The target is a cupredoxin domain-containing protein from an unclassified Haladaptatus.

Target sequence: MVQTTTRRRLLQSSGLLFVAATAGCTGGGSDDGGGDGAPAASFTLGGETSGWQGQSPDEIAETTNPTLQLTAGETYELTWENLDGMEHELIIEDGNGSELEATESNDEKGATESITFEATSEMASYYCEYHPEQMRGSVEVSEE

Starting nanobody (VHH), numbered sequentially along the chain: EVQLVESGGGLVQAGGSLRLSCVASGIIIDDDVNAWYRQPPGNERDWVATILKGKTAYADSVKGRFTVSRDNAKNTLYLQMNSLEPEDTATYYCWDHRDKIWGQGTLVTVSS

This is the structural model for those sequences.
Amino acid sequence: MVQTTTRRRLLQSSGLLFVAATAGCTGGGSDDGGGDGAPAASFTLGGETSGWQGQSPDEIAETTNPTLQLTAGETYELTWENLDGMEHELIIEDGNGSELEATESNDEKGATESITFEATSEMASYYCEYHPEQMRGSVEVSEE
Amino acid sequence: EVQLVESGGGLVQAGGSLRLSCVASGIIIDDDVNAWYRQPPGNERDWVATILKGKTAYADSVKGRFTVSRDNAKNTLYLQMNSLEPEDTATYYCWDHRDKIWGQGTLVTVSS
């Protein structure tokens, strides 16, 4: 099944939005109902030819090619921003080098790509299609 | 049938310069990702520089000293290396992304 990523940036509508001081939740329901629920985590990376740069959450921030620690069966969102204007494409592979998930590519500084996926125990690495030697990090999947 | 052949390596004193060439045969490199990597003795291969569609990127350790370029008419990738330091000692390889091929490498030794 091919997942289509969306580059659309939604502007928050005007209106009185009162957010409790807890998790900073938005009050909306899920979007058009592709996934079954909110992701367990959302990772953001920067794409640079020197390496993937961790941005969030804090566990991966300021780390080059950070290890992503996932739980099998959970849903995750992974977004990367193009930081250098070179062409990049993020691919998640298994231990044999077979592609499991992929974003779209882009070559425009500031552009983003995202995927939402369910973690599976086969996932082993993520890398850039175009710069696979130095833009490569590990995926560690624990079972639950 | 498809190959990349590096040349231009050798022994040079610190502070010196070398120009590496990588001639491609059996493929056209002008619309592709091409890169230089280097493997210091006893270490893993490190990224040095990349060129794609006229855009270039460099590892921090070589920025300002090395320049990658491509002459599409000669199907040749270049690496100009200036202000060489002993830490630049390595076998230098060129890479073509489309065909997933490496050159054979050319040894650069920088003496102090």
């Amino acid at each position: 099944m091919v997942q289509t990523t969306t580059r659309r940036r939604l502007l928050q509508s005007s209106g009185l939005l009162f957010v409790a001081a807890t998790a900073g939740c938005t009050g909306g329901g899920s979007d058009d109902g592709g996934g079954d629920g909110a992701p367990a985590a959302s990772f953001t990376l920067g794409g640079e030819t020197s390496g993937w740069q961790g941005q969030s959450p804090d566990e991966i921030a300021e780390t080059t090619n950070p290890t992503l620690q996932l739980t099998a069966g959970e849903t995750y969102e992974l977004t990367w921003e193009n930081l250098d204007g070179m062409e990049h494409e993020l691919i998640i592979e298994d231990g044999n080098g077979s592609e499991l998930e992929a974003t779209e590519s882009n070559d425009e500084k500031g552009a983003t790509e995202s995927i939402t996926f369910e973690a599976t125990s086969e996932m082993a690495s993520y890398y850039c299609e175009y710069h696979p030697e130095q833009m490569r990090g590990s995926v560690e999947v624990s079972e639950e | 049938e498809v190959q990349l052949v590096e040349s231009g390596g050798g022994l040079v004193q610190a502070g010196g310069s070398l120009r590496l060439s990588c001639v491609a045969s059996g493929i056209i490199i002008d619309d592709d990702v091409n890169a230089w990597y280097r493997q210091p003795p006893g270490n893993e291969r490190d990224w040095v520089a990349t060129i794609l569609k006229g855009k270039t990127a460099y590892a921090d350790s070589v920025k300002g000293r090395f320049t990658v370029s491509r002459d599409n008419a000669k199907n040749t990738l270049y690496l100009q290396m200036n202000s060489l330091e002993p830490e630049d000692t390595a076998t230098y390889y060129c890479w073509d992304h489309r065909d997933k091929i490496w050159g054979q490498g050319t040894l650069v030794t920088v003496s102090s």

All structures and binding changes here come from computation, not from experiment.

The first design swaps Ile101→Leu in the binder's CDR3, and computed binding stays about level. Neither side chain keeps up any contact with the target, so the interface has little way to tell these isomers apart. The starting nanobody remains the incumbent, the best design so far.

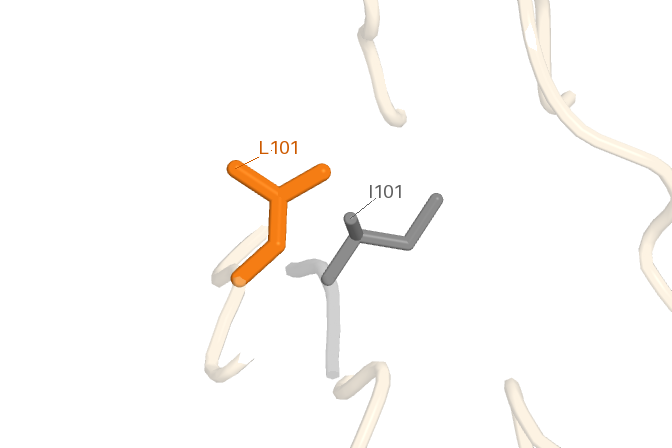
Close-up of Ile101→Leu, with the old side chain gray and the new one orange; target residues, blue in these views, are too distant to be drawn here. The close-ups each come from a single predicted structure, whose polar contacts are dashed; the discussion ignores those that don't recur across predictions.

With Lys55→Tyr in CDR2, computed binding goes down sharply. The lysine hydrogen-bonds to the backbone of target Gly85 and Asp107 and lies against Met86, whereas the tyrosine variant cannot be placed reliably on the target. A flexible chain ending in a charged hydrogen-bond donor probably reaches that backbone in a way a rigid, neutral ring cannot. Lys55 stays.

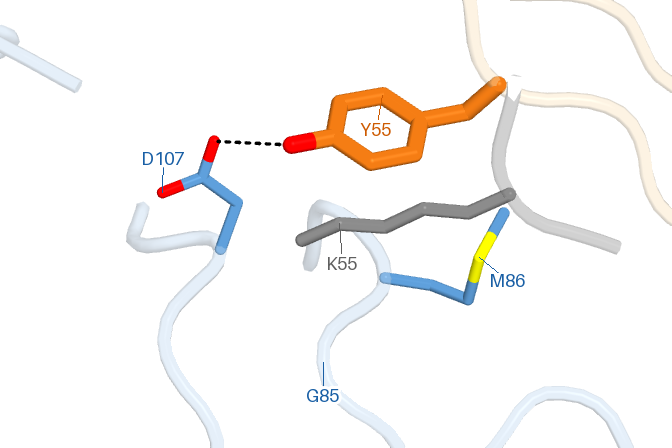
Lys55→Tyr, shown with target Gly85, Met86 and Asp107.

Next come Val33→Thr in CDR1 and His97→Asn in CDR3, which together bring a large drop in computed binding. Val33 had no lasting contact, and His97 rested on target Tyr130. The binder now sits differently: Thr33 meets target Pro132, while Asn97 lies against Tyr127 and Pro132 and hydrogen-bonds to Tyr127 and Arg136. New hydrogen bonds need not mean progress when they come with another binding mode. The blame cannot be divided between the swaps, and both are dropped.

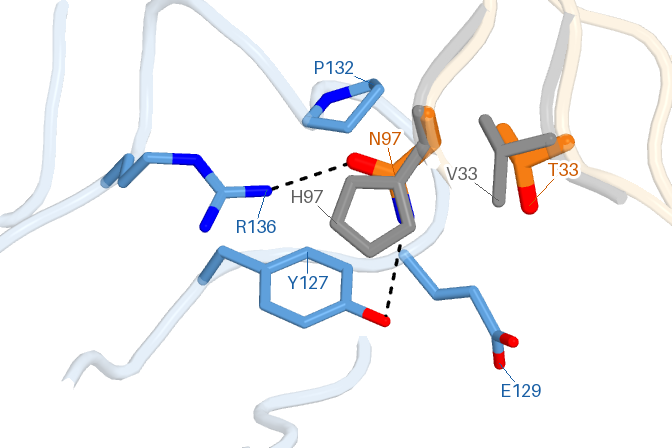
His97→Asn and Val33→Thr, with the old binder laid onto the new pose, near target Tyr127, Glu129, Pro132 and Arg136.

Leu52→Lys, in CDR2, sends computed binding far down. The leucine only grazes target Met86 and Glu87, yet with lysine the model finds no dependable arrangement of the complex. A nearby glutamate might seem to invite a positive charge, but this position may be too enclosed to hold one comfortably. The incumbent keeps its leucine.

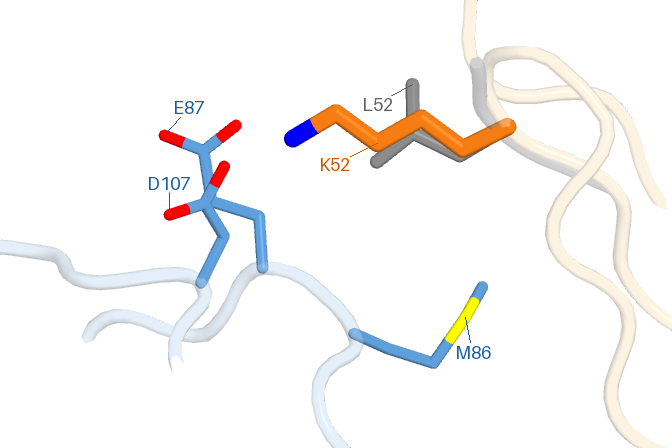
Leu52→Lys, with the variant laid onto the earlier pose, beside target Met86, Glu87 and Asp107.

After Thr50→Ser, also in CDR2, computed binding hardly moves. Both residues brush target Thr49, Met86, His131 and Gln134, and binder Leu52 settles more firmly against Met86 in the variant. The threonine's methyl group appears to matter little. The swap is not carried forward.

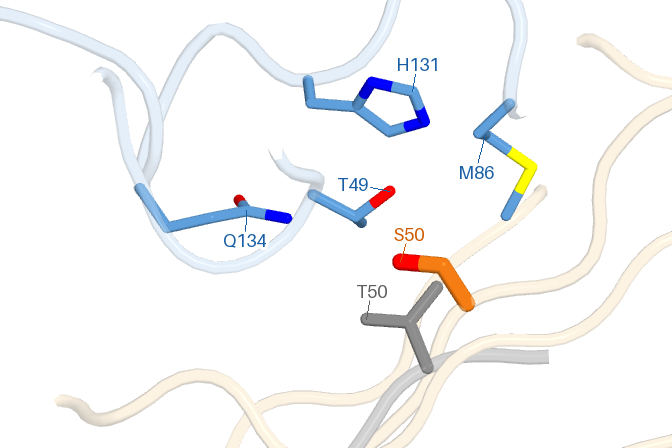
Thr50→Ser among target Thr49, Met86, His131 and Gln134.

The following design pairs Val33→Gly in CDR1 with Thr56→Leu in CDR2, and computed binding goes up. Position 33 has no stable contact before or after, and position 56 still only skims target Met86. The visible gain is at binder Leu52, which now presses against target Met86 and Glu87. The swaps may help indirectly by letting CDR2 seat better, though neither can be credited alone. This design becomes the incumbent.

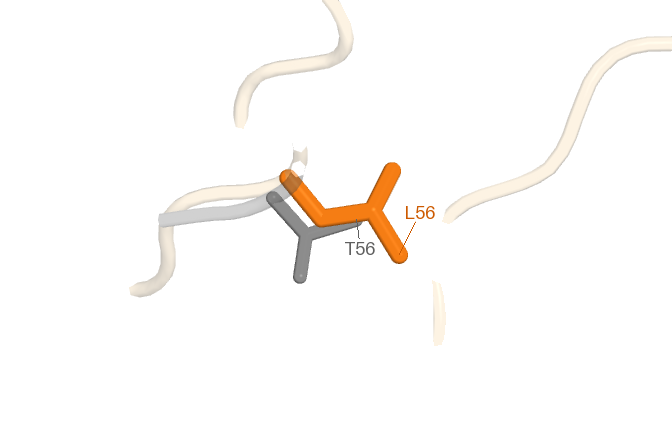
Thr56→Leu, with no target residue near enough to be drawn.

Combining Ala57→Met in CDR2 with His97→Ile in CDR3 takes computed binding steeply down. In the incumbent, Ala57 fits against target Thr49 and Met86, while His97 lies on Glu129 and Tyr130 and hydrogen-bonds to the Glu129 backbone. In the variant the binder shifts: Met57 reaches target Met86, Glu87 and Tyr130, and Ile97 scarcely meets Glu129.

Binder Trp47 trades target Ser50 for His131, binder Leu52 leaves Met86 and Glu87 for Glu129, and binder Thr50 gains a hydrogen bond to the Tyr130 backbone. The long methionine may push the binder out of register, although the isoleucine could contribute too. Neither swap is kept.

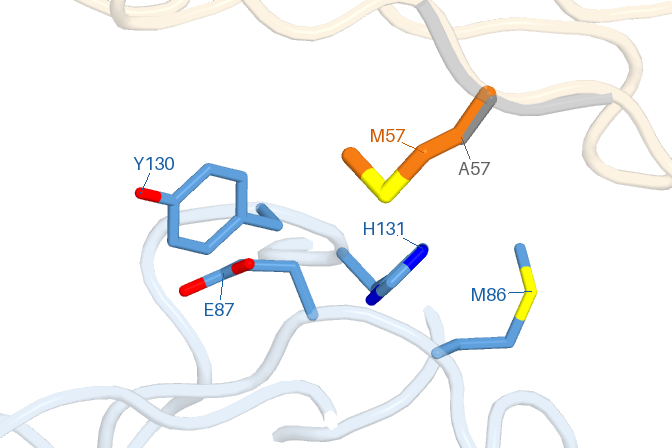
Ala57→Met, with the old binder laid onto the new pose, near target Met86, Glu87, Tyr130 and His131.

When Leu52→Ile in CDR2 accompanies Lys100→Leu in CDR3, computed binding goes down. Ile52 keeps the leucine's partners, target Met86, Glu87 and Tyr130. Lys100, however, formed a salt bridge with target Glu129, and Leu100 can only lean against that residue.

The binder shifts, losing the hydrogen bond from its His97 to the Glu129 backbone and the contact of its Tyr37 with Glu133. In exchange, binder Arg45 forms a salt bridge with target Glu133, and binder Thr50 and Trp95 meet His131 and Tyr130, respectively. Losing the charge pair at Glu129 is a plausible cause, but that swap is not isolated. The incumbent stands.

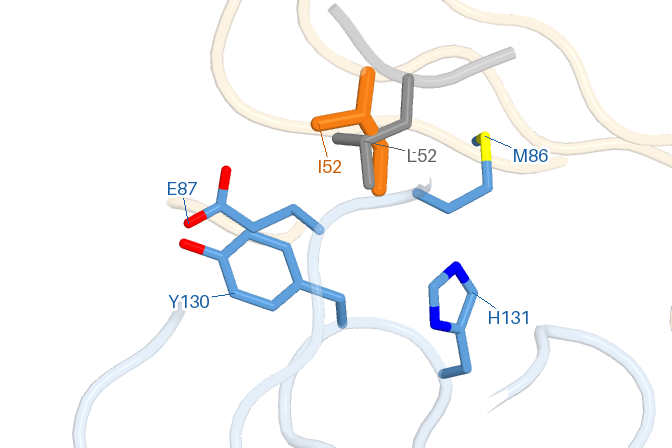
Leu52→Ile, shown with target Met86, Glu87, Tyr130 and His131.

Two adjacent CDR2 swaps, Leu52→Met and Lys53→Tyr, lower computed binding by a wide margin. Met52 retains target Tyr130 but lets go of Met86 and Glu87. Tyr53 still lies against target Glu87 and adds a hydrogen bond to Gln3, but it cannot make the lysine's salt bridge with Glu87. Either the looser packing or the missing charge could be responsible, and both swaps are discarded.

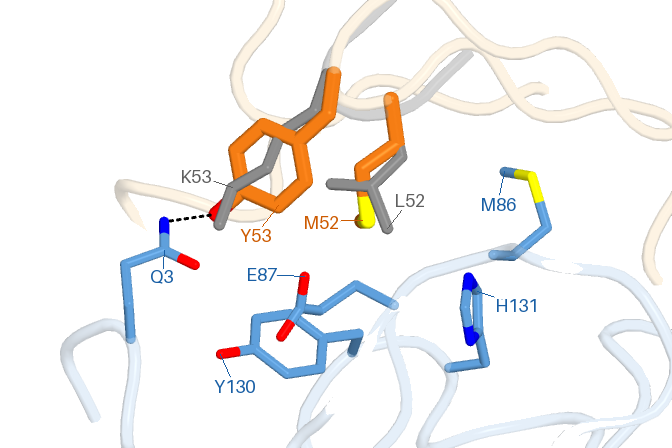
Leu52→Met and Lys53→Tyr, with target Gln3, Met86, Glu87, Tyr130 and His131.

Another CDR2 pair is Lys53→Arg with Ala57→Tyr, and computed binding falls a long way. The incumbent's Lys53 pairs with target Glu87 and its Ala57 tucks against Thr49 and Met86, but the variant's placement is too uncertain to read contacts from. Since arginine preserves the charge, suspicion falls mainly on the large ring replacing a methyl group, though this is only an inference. The incumbent is unchanged.

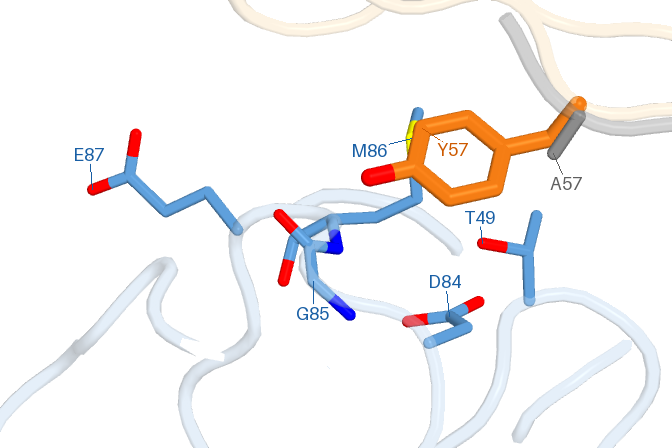
Ala57→Tyr, with the variant laid onto the earlier pose, beside target Thr49, Asp84, Gly85, Met86 and Glu87.

His97→Leu is tried by itself in CDR3, and computed binding goes up. The histidine lay on target Glu129 and Tyr130, with a hydrogen bond to the Glu129 backbone. Leucine gives up that bond and nestles against Tyr130 and Pro132, whose rings offer a nonpolar surface that probably suits it well. Isoleucine is just as nonpolar, but it branches closer to the backbone and came with Met57, so its poor showing does not contradict this reading. The Leu97 design takes over as incumbent.

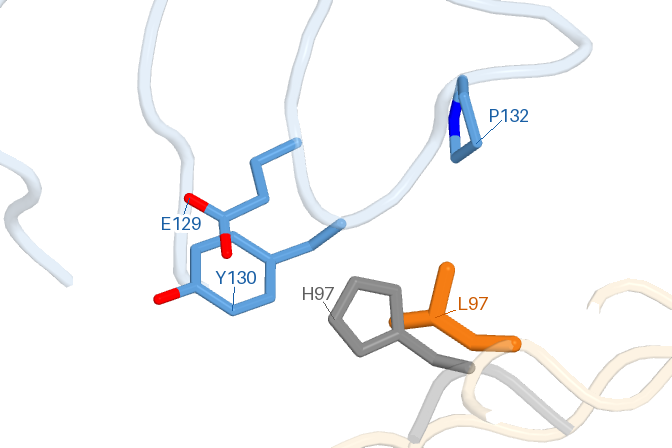
His97→Leu, next to target Glu129, Tyr130 and Pro132.

A triple swap, Leu52→Tyr and Leu56→Thr in CDR2 with Leu97→His in CDR3, drives computed binding down heavily. Before the change, Leu52 sits on target Met86 and Tyr130, Leu56 just reaches Met86, and Leu97 covers Tyr130 and Pro132. Afterward, no trustworthy complex emerges. The design undoes a known computed gain at position 97, but Thr56 and His97 both belonged to the starting binder, which did find a binding mode. That points tentatively to crowding by Tyr52. All three leucines stay.

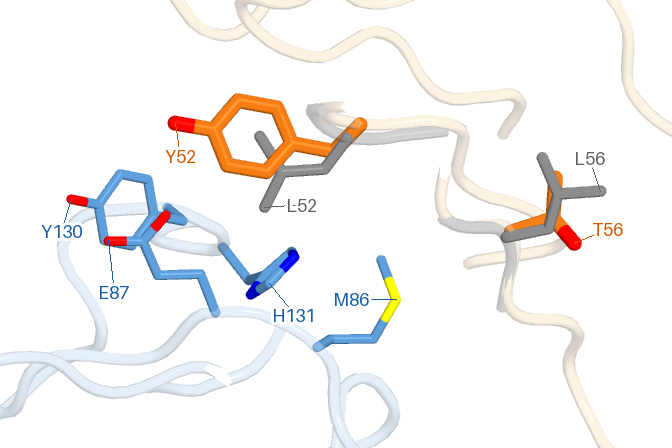
Leu52→Tyr and Leu56→Thr, with the variant laid onto the earlier pose, near target Met86, Glu87, Tyr130 and His131.

For Thr50→Ser together with Ala57→Ile, both in CDR2, the result is a steep decline in computed binding. Thr50 lightly contacted target Thr49, Met86, His131 and Gln134, and Ala57 fitted against Thr49 and Met86; the variant has no well-defined position on the target. Ser50 was harmless alone in an earlier background, making Ile57 the likelier cause. Methionine, tyrosine and isoleucine at position 57 have each appeared in much poorer designs, which suggests little room there. The pair is rejected.

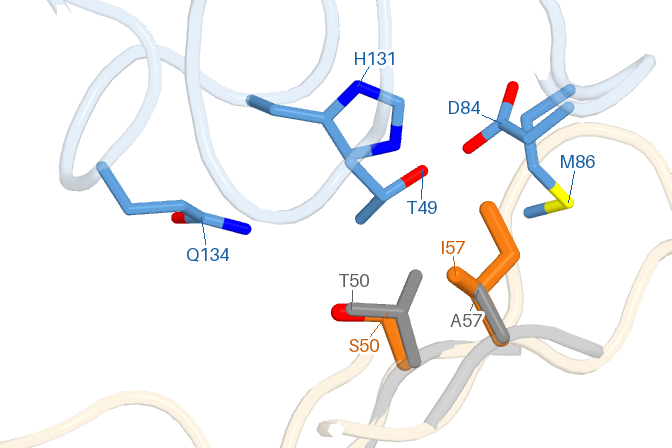
Ala57→Ile and Thr50→Ser, with the variant laid onto the earlier pose, among target Thr49, Asp84, Met86, His131 and Gln134.

Arg98→Lys in CDR3 leaves computed binding essentially where it was. The positive charge is preserved, and neither side chain engages the target consistently. The incumbent holds its place.

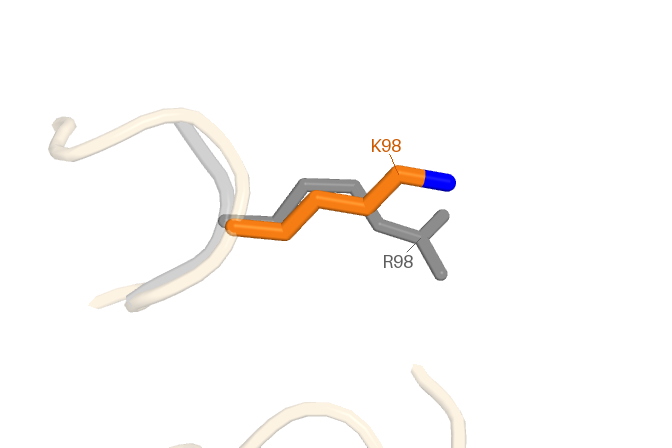
Arg98→Lys, with no target residue within drawing range.

Joining Ile29→Leu in CDR1 to Arg98→Lys and Ile101→Leu in CDR3 makes computed binding go up. None of these positions has a persistent target contact before or after, so the contacts do not explain the gain. Both CDR3 swaps were neutral singly, but Leu29 is never tried alone, and the effect could belong to it or to the combination. All three are carried forward.

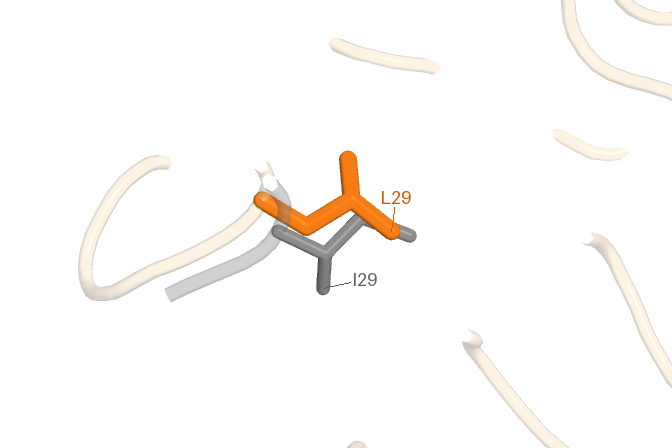
Ile29→Leu, with no target residue close enough to appear.

This last incumbent is the best design overall, with computed binding far above that of the start. It carries Ile29→Leu, Val33→Gly, Thr56→Leu, His97→Leu, Arg98→Lys and Ile101→Leu, and its interface is predicted with confidence.

Final sequence: EVQLVESGGGLVQAGGSLRLSCVASGIILDDDGNAWYRQPPGNERDWVATILKGKLAYADSVKGRFTVSRDNAKNTLYLQMNSLEPEDTATYYCWDLKDKLWGQGTLVTVSS

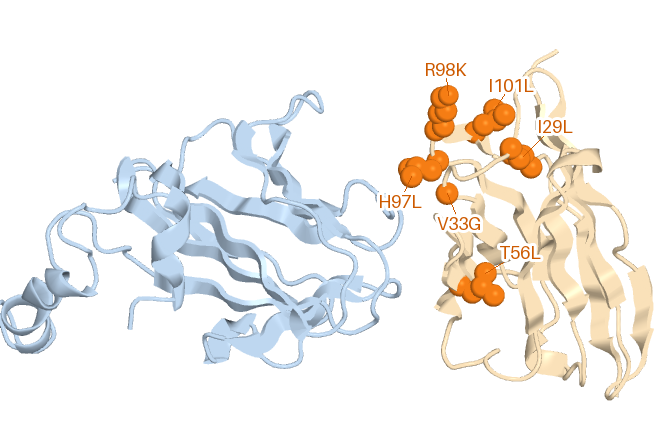
The whole final complex, with the target pale blue, the binder pale orange and the side chains that differ from the start as orange spheres.

The predictions favor a binder that meets this target's loops with positive charges and well-fitted nonpolar side chains. In CDR2, they favor lysine at position 55, bonding to the backbone of target Gly85 and Asp107 and forming a salt bridge with Asp107, and lysine at 53, paired with Glu87. They also favor leucine at 52, against target Tyr130, and a residue as small as alanine at 57, against Thr49 and Met86. In CDR3, leucine at 97 suits target Tyr130 and Pro132, and lysine at 100 seems worth keeping.

Aromatic binder residues complete the modelled interface, though none is varied here. Tyr37, Trp95 and Trp102 lie against target Glu133, Trp47 covers Thr49, Ser50 and Gln134, and Tyr37 also contacts and hydrogen-bonds to Gln134.

The predictions disfavor tyrosine at binder position 55 and lysine at 52. Less certainly, because the swaps came in combination, they disfavor bulk at 57, other replacements for Leu52, and loss of the charge at 53 or 100. Positions with little or no target contact, such as 29, 33, 56, 98 and 101, appear the safest places to look for further computed gains.